# Mutating a nanobody against a glutaredoxin domain

The target is a eukaryotic glutaredoxin domain-containing protein, or possibly one domain of it.

Target sequence: MGLLASRPSGSAMDIESTISENDMVVFATSTCPFCAQAISRLQQEGFEPKVIYLDGATRSVLASKTGQTSVPQVFVKSQFIGGCNDGGLGGTLPLLANGTIKEMMES

Starting nanobody (VHH), 126 residues: QVQLQESGGGLVAAGGSLRLSCAASGNISSIILTGWYRQAPGKERELVASITRYGDTNYADSVKGRFTISRDNAKNTVYLAMASLKPEDTAVYYCAALSRVPSYSGPSRFKLEVYWGQGTQVTVSS

The target site includes helical residues from Pro94 to Met104, the strand residue Gln79, and loop residues such as Lys77, Leu89 and Ser107. Numbering is sequential along each chain rather than by an antibody scheme, and residues belong to the binder unless identified as the target's.

Every structure and binding effect described here is computed, not measured. Each design is made from, and compared with, the best so far, called the parent.

## Leucine 33 to arginine, phenylalanine 110 to leucine

Q: If you tried these mutations, what outcome would you anticipate?

A: A large predicted decline. In the parent, Leu33 in CDR1 grazes target Leu95 and Thr100, while Phe110 in CDR3 rests on target Ser107. The design has no reliable pose. A charge may be unwelcome beside target Leu95, but neither mutation is tested alone. The parent stays.

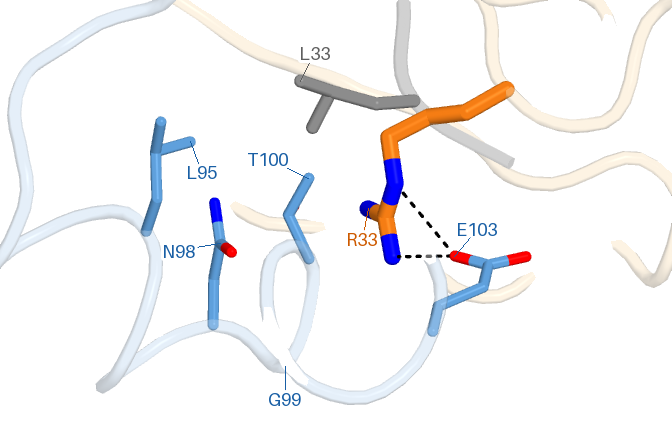
Leucine 33 to arginine, old side chain gray and new orange, with target Leu95, Thr100 and Glu103 in blue. Here and below, any dashes link polar atoms that lie close in one sampled model; a bond that most other predictions lack is treated as absent in the text.

## Leucine 33 to isoleucine, arginine 53 to histidine

Q: Gain, loss or no change from this pair?

A: A predicted loss. Ile33 settles against target Thr100, but the salt bridge from CDR2's Arg53 to target Glu103 disappears. Histidine, shorter and mostly neutral, probably cannot replace that charge pairing. Neither mutation is kept.

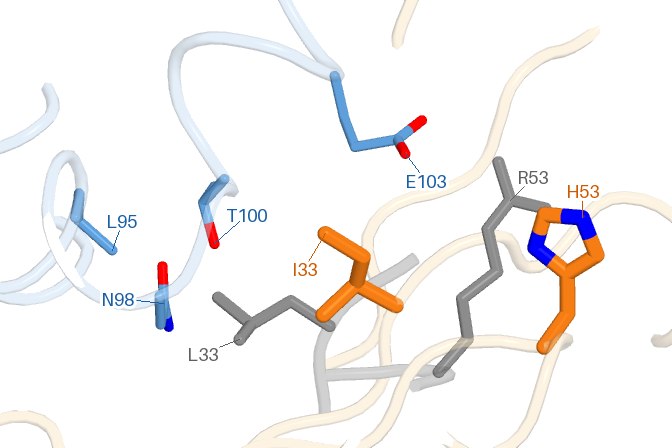
Leucine 33 to isoleucine and arginine 53 to histidine, near target Thr100 and Glu103.

## Aspartate 56 to isoleucine

Q: How does this mutation alter recognition of the target?

A: Predicted recognition improves. Asp56 in CDR2 only brushes target Asn98, whereas isoleucine packs against it. A nonpolar side chain may cover this spot without the cost of stripping water from a charge. Ile56 is carried forward.

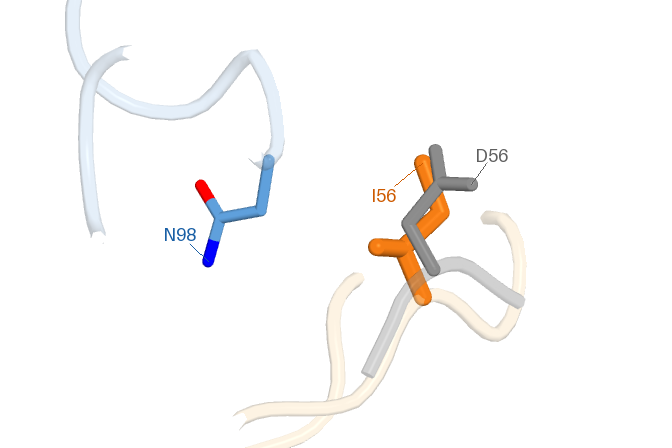
Aspartate 56 to isoleucine, beside target Asn98.

## Isoleucine 32 to leucine, asparagine 58 to aspartate

Q: Is this pair harmful or helpful?

A: Helpful, the prediction suggests. Position 32 in CDR1 lies against target Glu103 either way. In CDR2, Asn58 skims target Pro94, while Asp58 hydrogen-bonds to target Asn98. A carboxylate is a good acceptor for that amide, which may explain the gain, although Leu32 could contribute. Both join the parent.

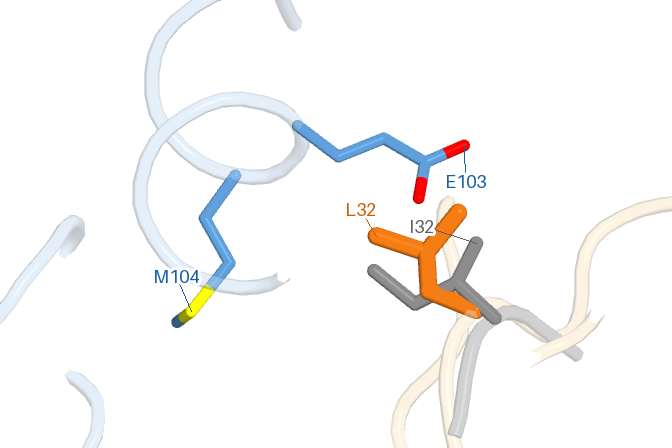
Isoleucine 32 to leucine, beside target Glu103 and Met104.

## Leucine 32 to phenylalanine, threonine 52 to tyrosine, arginine 100 to histidine, serine 108 to asparagine

Q: Do these mutations affect binding?

A: They seem to: predicted binding weakens greatly. Leu32 and Thr52 already sit against target Glu103 and Asn98 respectively, so aromatic rings might crowd the helix. Arg100 and Ser108 make little or no contact in this parent. Without a dependable new pose, the cause is uncertain. All four are dropped.

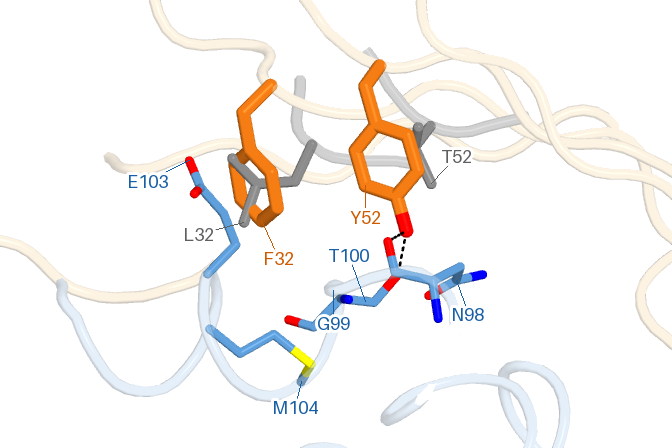
Threonine 52 to tyrosine and leucine 32 to phenylalanine, near target Asn98 and Glu103.

## Leucine 33 to serine, leucine 98 to valine, arginine 100 to histidine, serine 108 to glutamate

Q: What would you anticipate from this combination?

A: A steep predicted decline. The parent's Leu98 in CDR3 lies against target Leu89 and Met104, and Leu33 lightly touches target Leu89 too. Smaller residues might leave this hydrophobic patch uncovered, but the design cannot be placed with confidence. The parent stands.

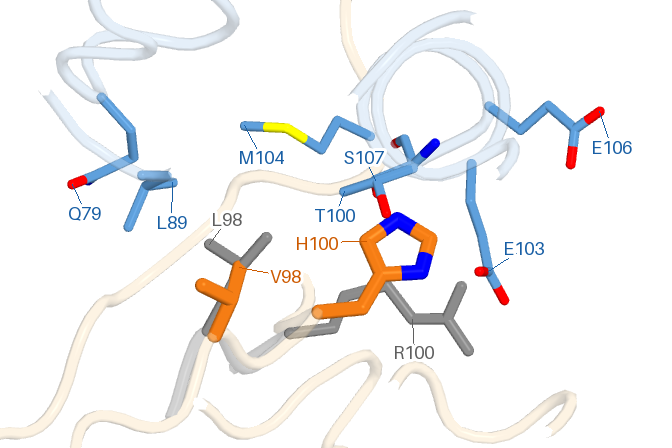
Arginine 100 to histidine and leucine 98 to valine, overlaid on the parent's pose near target Leu89, Met104 and Glu106.

## Leucine 33 to phenylalanine

Q: Gain, loss or no change from this mutation?

A: A computed loss. The ring presses on target Leu95 and Thr100, which leucine only grazes. However, Asp58 loses its hydrogen bond to target Asn98, and framework Glu44 leaves target Gly67. The added bulk may shift the binder, buying local contact at a cost elsewhere. Leu33 stays.

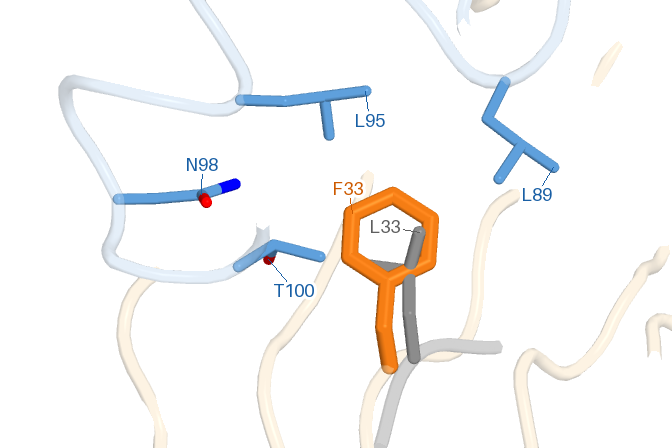
Leucine 33 to phenylalanine, among target Leu89, Leu95, Asn98 and Thr100.

## Serine 103 to valine, tyrosine 104 to proline, phenylalanine 110 to aspartate, valine 114 to leucine

Q: How do these CDR3 mutations alter recognition?

A: Modelled recognition improves. Val114 contacts target Gln79 and Leu89, while Leu114 keeps only the latter. Binder positions 103 and 104 have no stable contact, and 110 still just brushes target Ser107.

Elsewhere, Leu98 trades target Leu89 for target Gln79, and Arg53 adds packing against target Glu103. Framework Tyr37 leaves target Leu89 and hydrogen-bonds to the backbone of target Gly88 instead. The interface appears to resettle, with no single mutation identifiable as the cause. All four are carried forward.

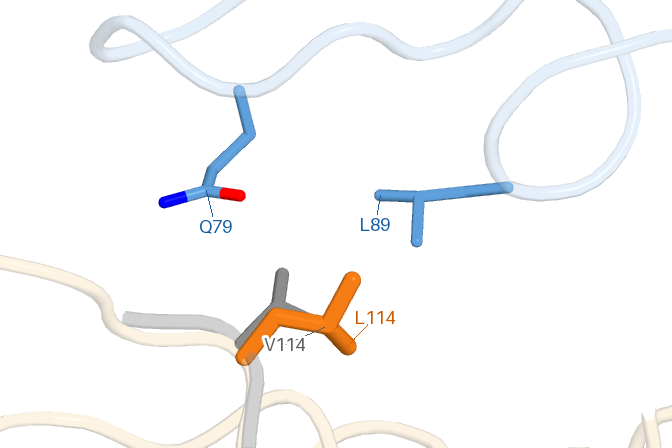
Valine 114 to leucine, beside target Gln79 and Leu89.

## Arginine 53 to lysine, leucine 98 to phenylalanine, glutamate 113 to glutamine, leucine 114 to phenylalanine

Q: Is this set harmful or helpful?

A: Very harmful, by prediction. Lys53 keeps the salt bridge, both rings contact target Leu89, and Tyr54 gains a hydrogen bond to target Glu103. Yet position 113 loses its faint contact, Leu32 leaves target Met104, and hydrogen bonds to target Asn98 and Glu106 vanish. The rings may wedge the surfaces apart. Nothing is kept.

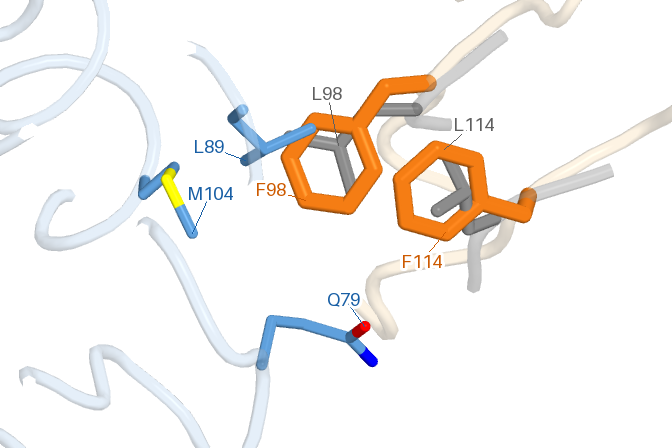
Leucines 98 and 114 to phenylalanine, near target Gln79, Leu89 and Met104.

## Aspartate 110 to glutamate, leucine 112 to isoleucine, glutamate 113 to serine, leucine 114 to arginine

Q: Does this CDR3 combination affect binding?

A: It seems to: computed binding weakens sharply. The parent's Leu112 nestles against target Lys77 and Met104, and its backbone hydrogen-bonds to target Gln79. Branching near that backbone, or a charge beside target Leu89, could interfere, though no trustworthy pose emerges to show it. The parent remains.

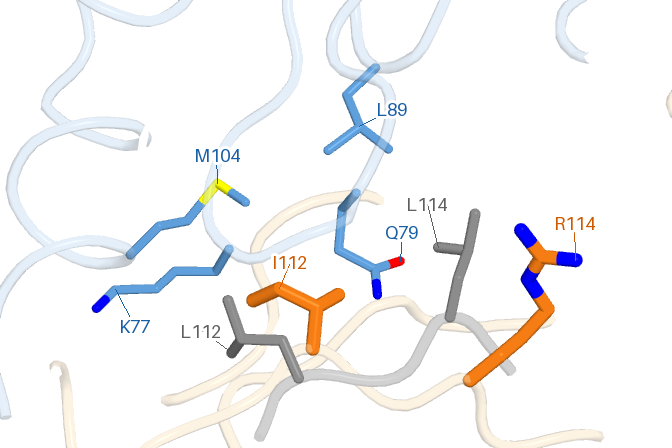
Leucine 112 to isoleucine and leucine 114 to arginine, near target Lys77, Gln79 and Leu89.

## Tyrosine 54 to glutamate, leucine 98 to isoleucine

Q: If you tried this pair, what would you expect?

A: A large modelled decline. Tyr54 in CDR2 skims target Glu103, where another glutamate might be repelled. Isoleucine may also fit target Gln79 and Met104 less well than Leu98 does. The new pose is too uncertain to decide, and both mutations are discarded.

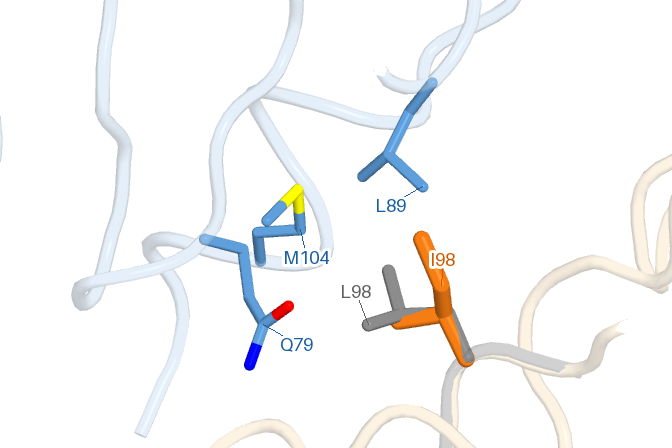
Leucine 98 to isoleucine, overlaid on the parent's pose near target Gln79, Leu89 and Met104.

## Leucine 33 to proline, tyrosine 54 to glutamate, aspartate 58 to leucine, leucine 114 to valine

Q: Gain, loss or no change from these four?

A: A heavy predicted loss. Pro33 meets target Thr100 and Glu103, Glu54 makes no lasting contact, and Val114 exchanges target Leu89 for target Gln79. Leu58 covers target Pro94 and Asn98 but cannot form aspartate's hydrogen bond, while Leu32 leaves target Met104. The new packing apparently fails to compensate. The parent stays.

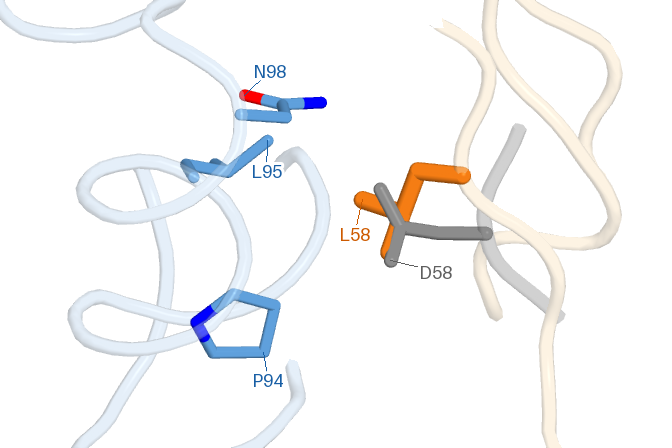
Aspartate 58 to leucine, near target Pro94, Leu95 and Asn98.

## Arginine 53 to lysine, aspartate 58 to glycine, leucine 98 to alanine, aspartate 110 to glycine

Q: How does this set alter recognition?

A: Predicted recognition worsens greatly. No convincing pose is found. Glycine lacks the side chain that bonds to target Asn98, and alanine probably falls short of target Gln79 and Met104, so two supports may go at once. None is retained.

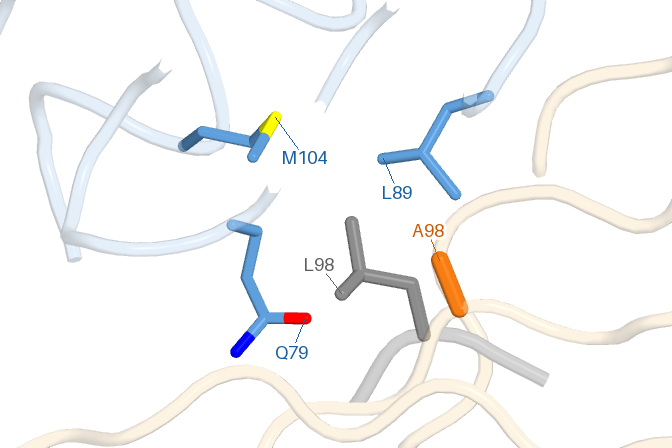
Leucine 98 to alanine, near target Gln79, Leu89 and Met104.

## Aspartate 110 to phenylalanine, leucine 112 to asparagine

Q: Are these mutations harmful or helpful?

A: Harmful, according to the prediction. Phe110 sits more firmly on target Ser107, and Asn112 preserves leucine's contacts, although Arg53 loses its packing against target Glu103. The contacts explain little; a polar amide may suit target Met104 poorly. The parent stands.

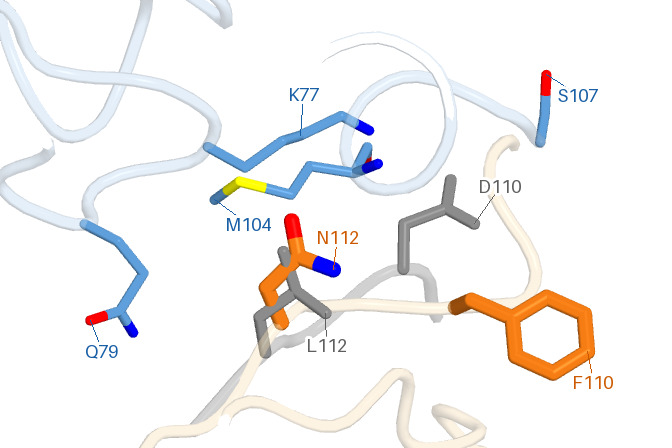
Leucine 112 to asparagine and aspartate 110 to phenylalanine, near target Lys77, Met104 and Ser107.

## Leucine 32 to asparagine, leucine 33 to tyrosine, isoleucine 56 to leucine, aspartate 58 to glutamate

Q: Do these mutations affect how the nanobody binds?

A: They seem to: expected binding is much weaker. All four parent residues face the target's helical region, with Ile56 and Asp58 holding target Asn98. Changing their shapes together may spoil that fit, but the new pose is unresolved. All are dropped.

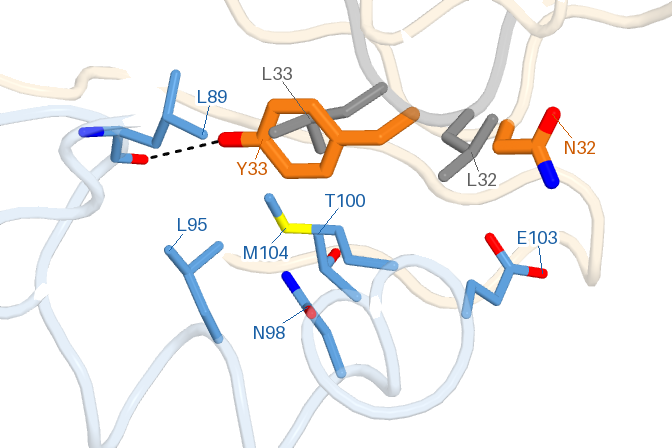
Leucine 33 to tyrosine and leucine 32 to asparagine, near target Leu95, Thr100, Glu103 and Met104.

## Aspartate 58 to tyrosine, leucine 114 to arginine

Q: What outcome would you anticipate from this pair?

A: A predicted decline. Tyr58 leans on target Pro94, giving up the hydrogen bond to target Asn98. Arg114 still contacts target Leu89 but brings a charge to a nonpolar partner. Either could be responsible, and neither is kept.

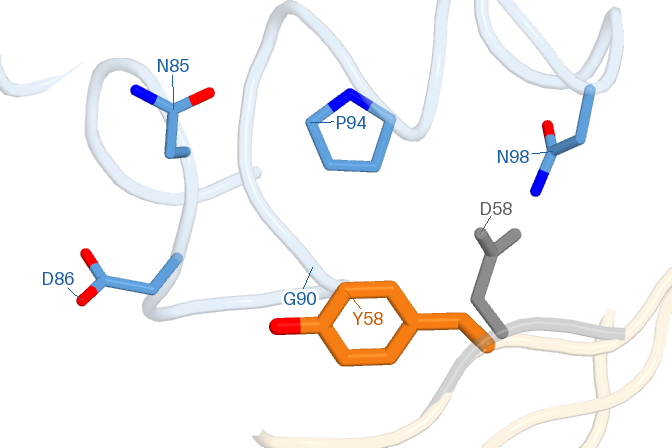
Aspartate 58 to tyrosine, near target Pro94 and Asn98.

## What this target wants from a binder

The best design is predicted to bind far better than the start. It carries Leu32, Ile56, Asp58, Val103, Pro104, Asp110 and Leu114.

Final sequence: QVQLQESGGGLVAAGGSLRLSCAASGNISSILLTGWYRQAPGKERELVASITRYGITDYADSVKGRFTISRDNAKNTVYLAMASLKPEDTAVYYCAALSRVPVPSGPSRDKLELYWGQGTQVTVSS

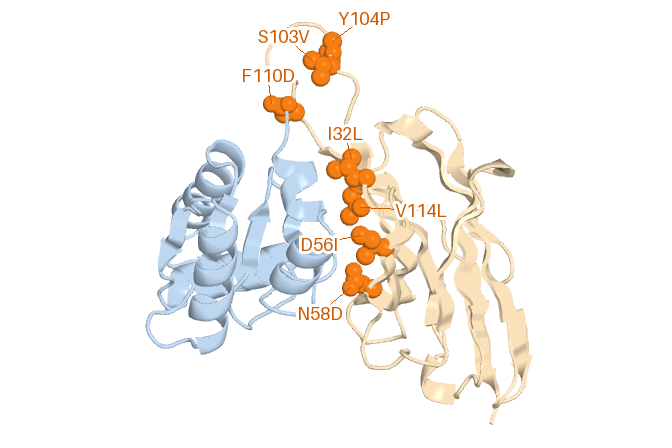
The final complex, target pale blue and binder pale orange, with side chains that differ from the start as orange spheres.

Around target Asn98, the predictions favor packing from Thr52 and Ile56, plus a short hydrogen-bond acceptor, Asp58. Only Ile56 shows its benefit in isolation. At target Glu103, they favor the positive Arg53, with Leu32 alongside.

Leucines 98, 112 and 114 supply aliphatic packing across target Lys77, Gln79, Leu89 and Met104, and Leu112's backbone bonds to target Gln79. Tyr37 and Arg100 donate hydrogen bonds to the target's backbone, while Glu44 rests on target Gly67.

The predictions argue against replacing Leu33, Arg53, Asp58, Leu98 or Leu112, and against glutamate at binder position 54 or arginine at 114. Most of these warnings rest on combined mutations, so individual blame is tentative. Overall, they favor moderately sized nonpolar side chains that leave the hydrogen bonds and salt bridge intact.